# Nanobody edits against a gelsolin-like domain

The target is a gelsolin-like domain-containing protein from Protostomia.

Target sequence: MNRVDPAFARVDAKRAGFYVWRIENMQVVPIAKEFYGEFFRGDSYIVLSIKDVRGLDSHVHFWLGNDTSQDEAGVAAYKSVELDDLLGGSPVEHREVEGHESRRFLGYFPNGIK

Starting nanobody, numbered sequentially along the chain: QVQLVESGGGLVQAGGSLRLSCAASGFTSDFSLVHWYRQAPGKEREWVAAILLSGGGTHYADSVKGRFTISRDNAKNTVYLQMNSLKPEDTAVYYCNVVEFPDGSRLRRYWGQGTQVTVSS

Folding the sequences together gives this model.
Amino acid sequence: MNRVDPAFARVDAKRAGFYVWRIENMQVVPIAKEFYGEFFRGDSYIVLSIKDVRGLDSHVHFWLGNDTSQDEAGVAAYKSVELDDLLGGSPVEHREVEGHESRRFLGYFPNGIK
Amino acid sequence: QVQLVESGGGLVQAGGSLRLSCAASGFTSDFSLVHWYRQAPGKEREWVAAILLSGGGTHYADSVKGRFTISRDNAKNTVYLQMNSLKPEDTAVYYCNVVEFPDGSRLRRYWGQGTQVTVSS
């Protein structure tokens, strides 16, 4: 029996989707869509992109703010593994660092990130 | 490339302590997550604790918080699970699991063969 964090309960692994979570006080918290792209340097975030172009193509990014604690970075890593297990091990995993984000990650936010 | 050697299991009386070791080699990145899992007879494997090697961030299942401590010794490339106040319910085979995070690819997971912990009343 896989344990699934309630924050991931809305994830539909079989459909295209885009999800953002923040690590707050060592807990994974879903972010409302109006706050997508707002990243605080003291926090860590998990972003899941599922696209359905010639089959499902899943990418998990964990974004580490420059001031995030080692404990919060640990939660981001641990919960990214849990999310990967939920998706059957199929996601490509990306480590994103504040100020050095990949083009793929930046492309999710057409108005840029803050 | 990652090789795992577990040790430290055995028979111990309830209330006692054991320290499990997971010696890992072949790491190419300091951004790896080490877990301890356990599996009792007739039950599913359950997660116990995790540590991030790059910074020492630690996490515990509720059933072991306050009794178990996960730690690392980078000089020996070894992760430990200190188990105190052991209960018969802690009886299980304990497994070390390493997850590497290769950037731009799928996670890589490695498992040890397990070490038996038996807690008698």

All structures and binding outcomes here come from computation, and none has been measured.

## L33P/S105L/R109F

In the starting design, the first reference, CDR1's L33 rests against target Y78. In CDR3, S105 shares a backbone hydrogen bond with target E93, and R109 forms salt bridges with target D84 and D85. The mutant is predicted to weaken binding greatly. It has no reliable pose, so its contacts are unknown, though removing a positive charge beside acidic residues is one plausible cost.

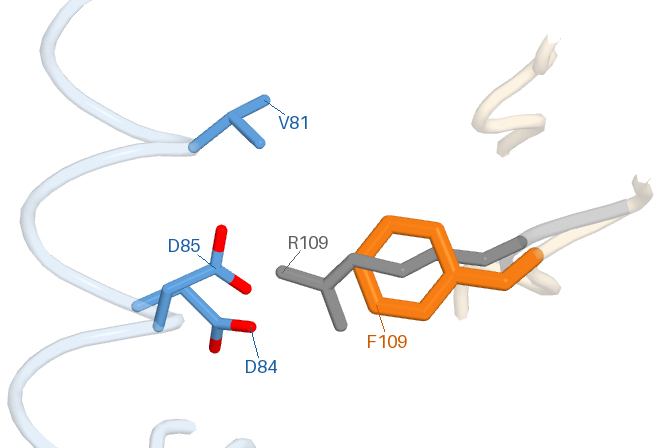
R109F, laid onto the earlier pose, near target V81, D84 and D85, with the old side chain gray, the new one orange and target residues blue. Throughout, dashed lines are the polar contacts of just the one model drawn; the text follows the consensus of the predictions, so the two can differ.

## D103V/L107A

In CDR3, D103 hydrogen-bonds to the backbone of target R95, while L107 lies against target V81, D84 and E93. Predicted affinity increases sharply, and this mutant becomes the reference.

The pose shifts. V103 meets target R95 and V97, and A107 pairs backbone to backbone with target E93. Binder H35, Y37 and W47 gain target V81, D85 and R3 respectively, while CDR2 releases target G74 and V75. A smaller residue at 107 may let the loop settle along the target's strand, with valine adding nonpolar contact.

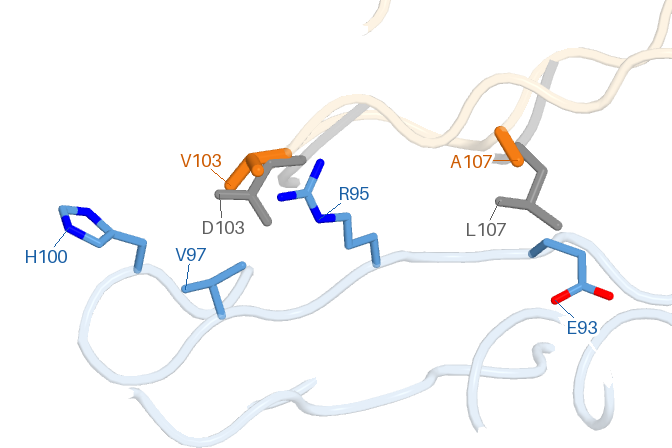
L107A and D103V, with the old binder laid onto the new pose, near target E93, R95, V97 and H100.

## G55V/H59V

In CDR2, G55 grazes target Q70 and D71, and H59 leans on target Y78. The pair is predicted to be very damaging and is dropped. V55 reaches target Q70 and V59 keeps Y78, but binder L33, W47 and A50 lose contacts. Branched valines may sit poorly here and displace their neighbors.

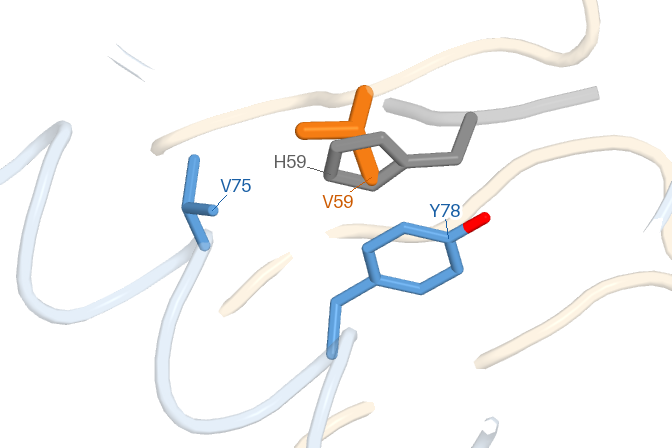
H59V beside target V75 and Y78.

## L33E/F101T

L33 covers target Y78 and V81. CDR3's F101 contacts target F62 and R95 and hydrogen-bonds to R95 through the backbone. Predicted affinity decreases steeply, so the reference stands. E33 touches only target A77, and T101 only F62. A charge against a hydrophobic helix face and the loss of an aromatic ring are both likely costs.

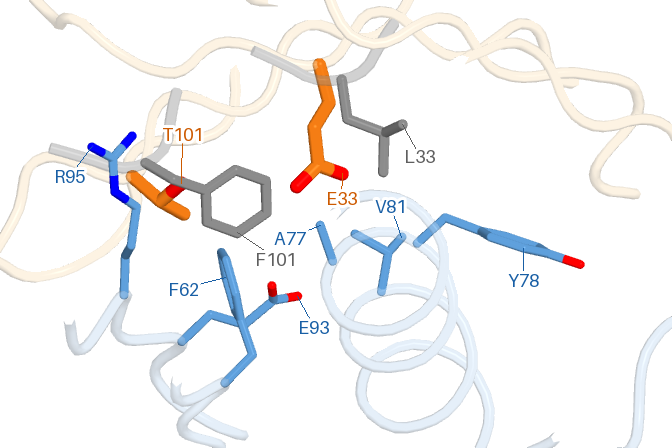
F101T and L33E among target F62, A77, Y78, V81, E93 and R95.

## L52V/R109S

CDR2's L52 only brushes target G74, while R109 has a salt bridge to target D85. This mutant is predicted to weaken binding substantially and is set aside. V52 makes closer contact with target G74, but S109 finds no lasting partner. The missing salt bridge is the likelier cause, although the edits are not separated.

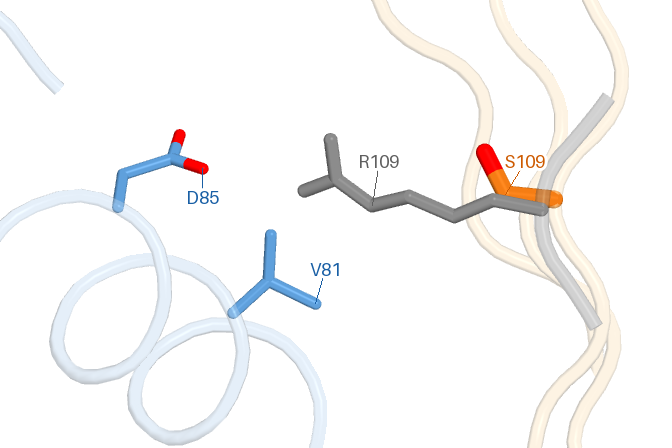
R109S near target V81 and D85.

## S54N/H59F

CDR2's S54 makes a backbone hydrogen bond with target Q70, and H59 adjoins target Y78. The edits are predicted to be tolerated, with no clear gain, and are not kept. N54 preserves the bond, and F59 touches target V75 as well as Y78. One flat ring can apparently stand in for another.

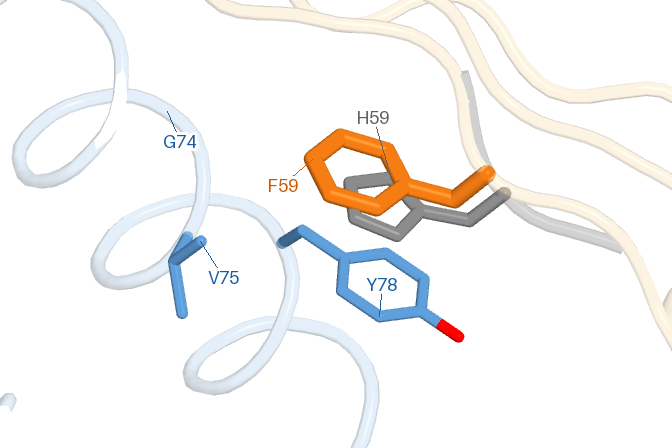
H59F with target G74, V75 and Y78.

## H59W/R106K

H59 contacts target Y78, and CDR3's R106 lies along target V92. Predicted affinity is essentially unchanged, as is the reference. W59 spans target G74 and Y78, and K106 retains V92. Position 59 seems to have room for a larger ring, and lysine offers much the same aliphatic stem as arginine.

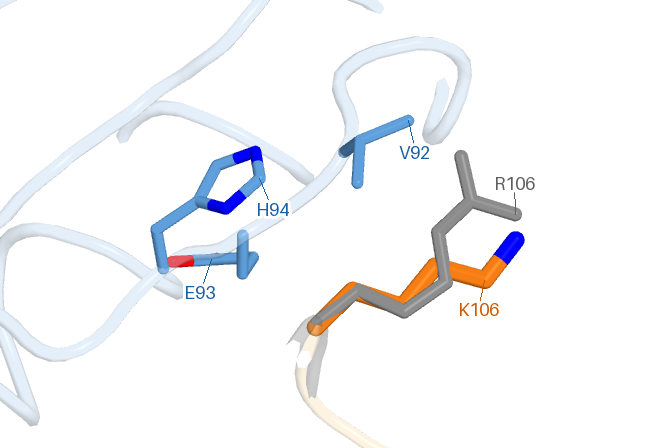
R106K alongside target V92, E93 and H94.

## F31L/A50F

CDR1's F31 nestles among target F62, L64, A73, A77 and R95, while CDR2's A50 touches target Y78. A large decrease in predicted affinity rules this mutant out. L31 loses target L64 and A73. F50 still meets Y78, but despite gains elsewhere, binder H35, Y37 and W47 lose contacts. Leucine may underfill the pocket, and the bulk at 50 may push the framework away.

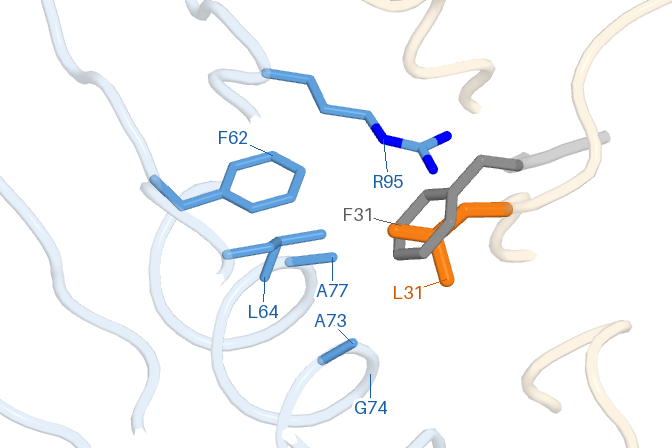
F31L amid target F62, L64, A73, G74, A77 and R95.

## D30Q/G55R

CDR1's D30 forms a salt bridge with target R95, and G55 skims target Q70 and D71. Together the edits are predicted to weaken binding, and neither is retained. Q30 has no stable contact. R55 gains a salt bridge to target D71, but binder F31 loses target L64 and binder L33 trades V81 for A77. The new charge pair apparently fails to offset these losses.

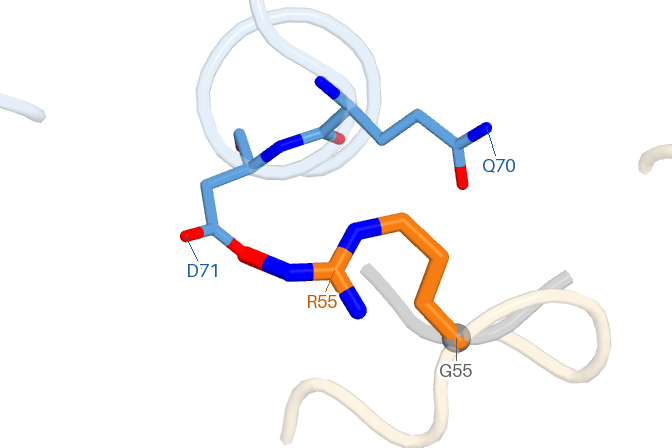
G55R next to target Q70 and D71.

## D30Y/V103D

D30 pairs with target R95, and V103 sits against target R95 and V97. The mutant is predicted to be damaging, leaving the reference in place. Y30 holds no partner, the restored D103 hardly reaches R95, and binder F101 loses its backbone bond to that residue. An acid at 103 thus does not appear to replace one at 30, and it gives up valine's nonpolar contact.

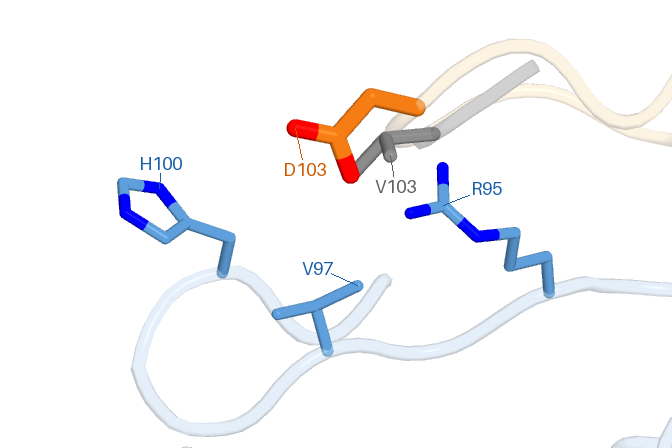
V103D near target R95, V97 and H100.

## L33T/A50G/F101Y

L33 touches target Y78 and V81, A50 touches Y78, and F101 meets target F62 and R95. Predicted affinity decreases markedly, and the mutant is discarded. Y101 keeps those partners and adds a hydrogen bond to target E93, but T33 only grazes target A77 and G50 loses contact. Uncovering target Y78 probably outweighs the new bond.

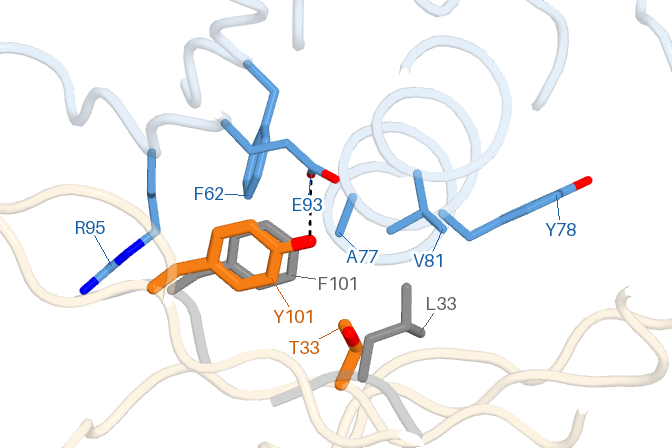
F101Y and L33T with target F62, A77, Y78, V81, E93 and R95.

## F31I/G104L/R106I

F31 fills the pocket around target F62, CDR3's G104 lightly touches target R95, and R106 contacts target V92. These edits are predicted to weaken binding severely and go no further. I31 retains only target R95, L104 just brushes target H100, and I106 keeps V92. The vacated pocket is the clearest suspect, though losing glycine could also strain the loop.

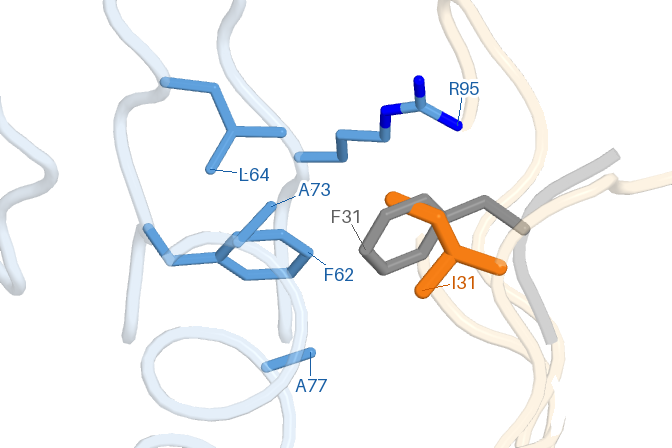
F31I among target F62, L64, A73, A77 and R95.

## G55S/R106P

G55 sits at the fringe of target Q70 and D71, and R106 rests on target V92. The pair is predicted to be advantageous and forms the new reference. S55 remains marginal, and binder S54 loses its bond to target Q70, but P106 contacts both target V92 and H94. Proline may steady the loop against the strand, though its effect is not isolated.

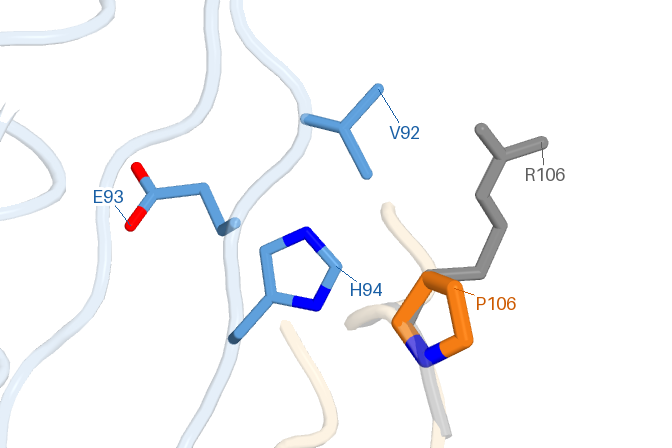
R106P beside target V92, E93 and H94.

## G57S/R109K

CDR2's G57 has no persistent contact, while R109 now bridges target D84 and D85. Predicted affinity stays about level, and the reference is retained. S57 also makes no lasting contact, and K109 keeps the salt bridge to D84. Preserving the positive charge seems sufficient here.

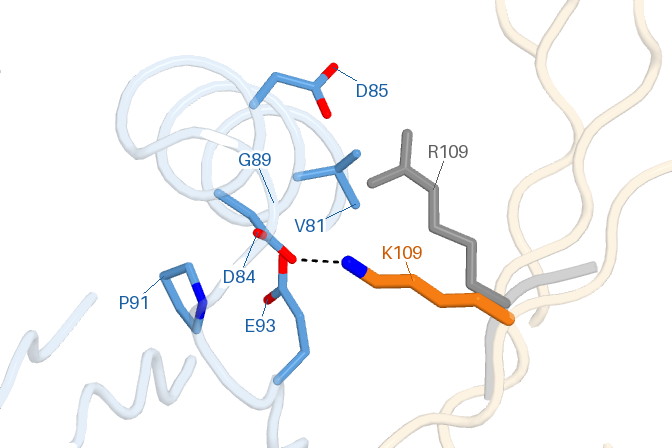
R109K with target V81, D84, D85, G89, P91 and E93.

## V99H/S105E

In CDR3, V99 only grazes target V81, and S105 has no consistent partner. Predicted affinity decreases, so the mutant is not adopted. H99 makes fuller contact with V81 and E105 stays unengaged, while binder Y37 and W47 lose their hold on the target's N-terminal N2 and R3. The larger histidine may nudge the framework away.

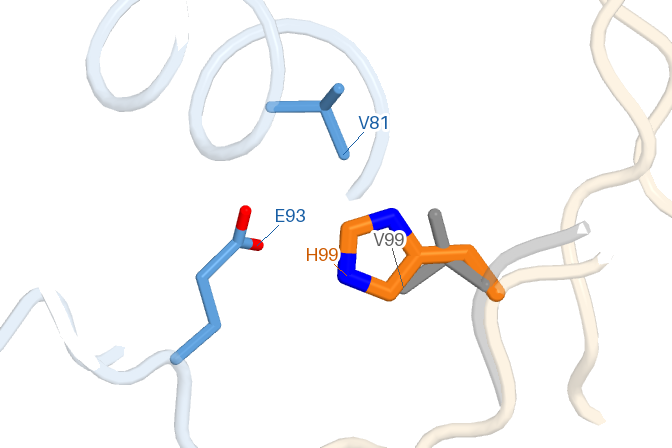
V99H near target V81 and E93.

## V99H/S105E/R109K

In the reference, V99 is scarcely in contact with target V81, S105 is free, and R109 pairs with target D84 and D85. This combination is predicted to strengthen binding, and all its edits are kept.

H99 contacts target V81 and hydrogen-bonds to target E93, while E105 remains free. K109 pairs with target D84, touches E93 and hydrogen-bonds to the target backbone at G89 and P91. The framework's N-terminal contacts survive. Only R109K separates this mutant from the previous one, yet it brought no gain alongside G57S, so its benefit appears to depend on context. Lysine may leave histidine room to reach E93.

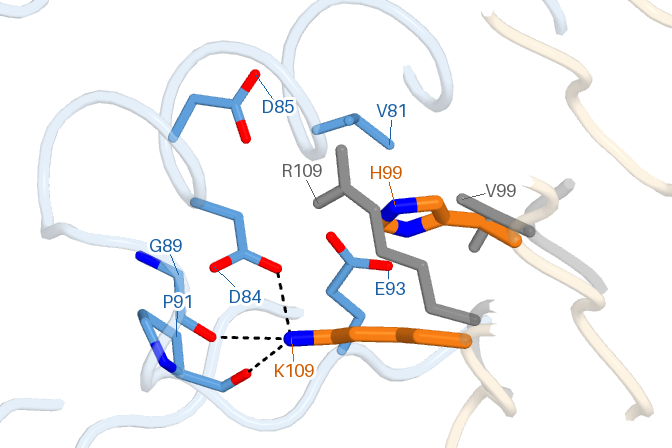
R109K and V99H among target V81, D84, D85, G89, P91 and E93.

## The final design

The best design overall carries G55S/V99H/D103V/S105E/R106P/L107A/R109K. Its predicted affinity is far above that of the start, and its interface is modelled with confidence.

Final sequence: QVQLVESGGGLVQAGGSLRLSCAASGFTSDFSLVHWYRQAPGKEREWVAAILLSSGGTHYADSVKGRFTISRDNAKNTVYLQMNSLKPEDTAVYYCNVHEFPVGEPARKYWGQGTQVTVSS

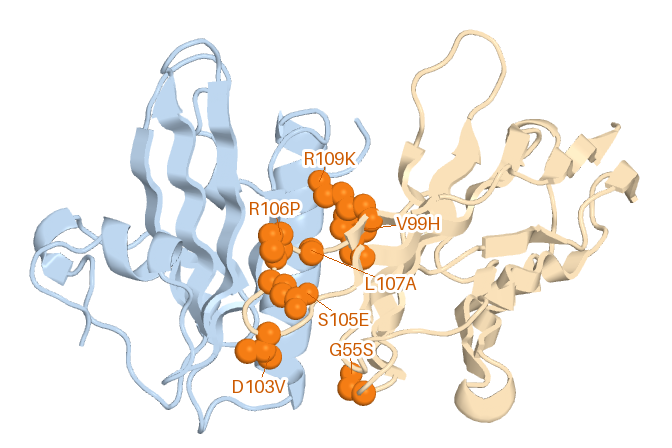
The whole final complex, with the target pale blue, the binder pale orange and side chains that differ from the start as orange spheres.

## What this target wants

The predictions favor hydrophobic coverage of the target's helix and adjoining strands, although every mutant combines edits and most single-position preferences are inferred. Binder F31 fills the pocket at target F62, L64, A73 and A77, with an aromatic residue at 101 also meeting F62. Binder L33, a small A50 and a ring at 59 surround target Y78, and framework Y37 and W47 hold the target's N-terminus.

Along target V92 to V97, the favored CDR3 has compact nonpolar residues: V103, P106 and A107. Charge complementarity appears to matter at the edges, with an acid at binder 30 for target R95 and a base at binder 109 for target D84. H99 is favored only in company with K109.

The predictions argue against removing those charges, replacing F31 with an aliphatic residue, putting polar residues or proline at 33, resizing A50, or going larger than serine at 55. A new hydrogen bond or salt bridge does not appear to compensate for lost hydrophobic contact.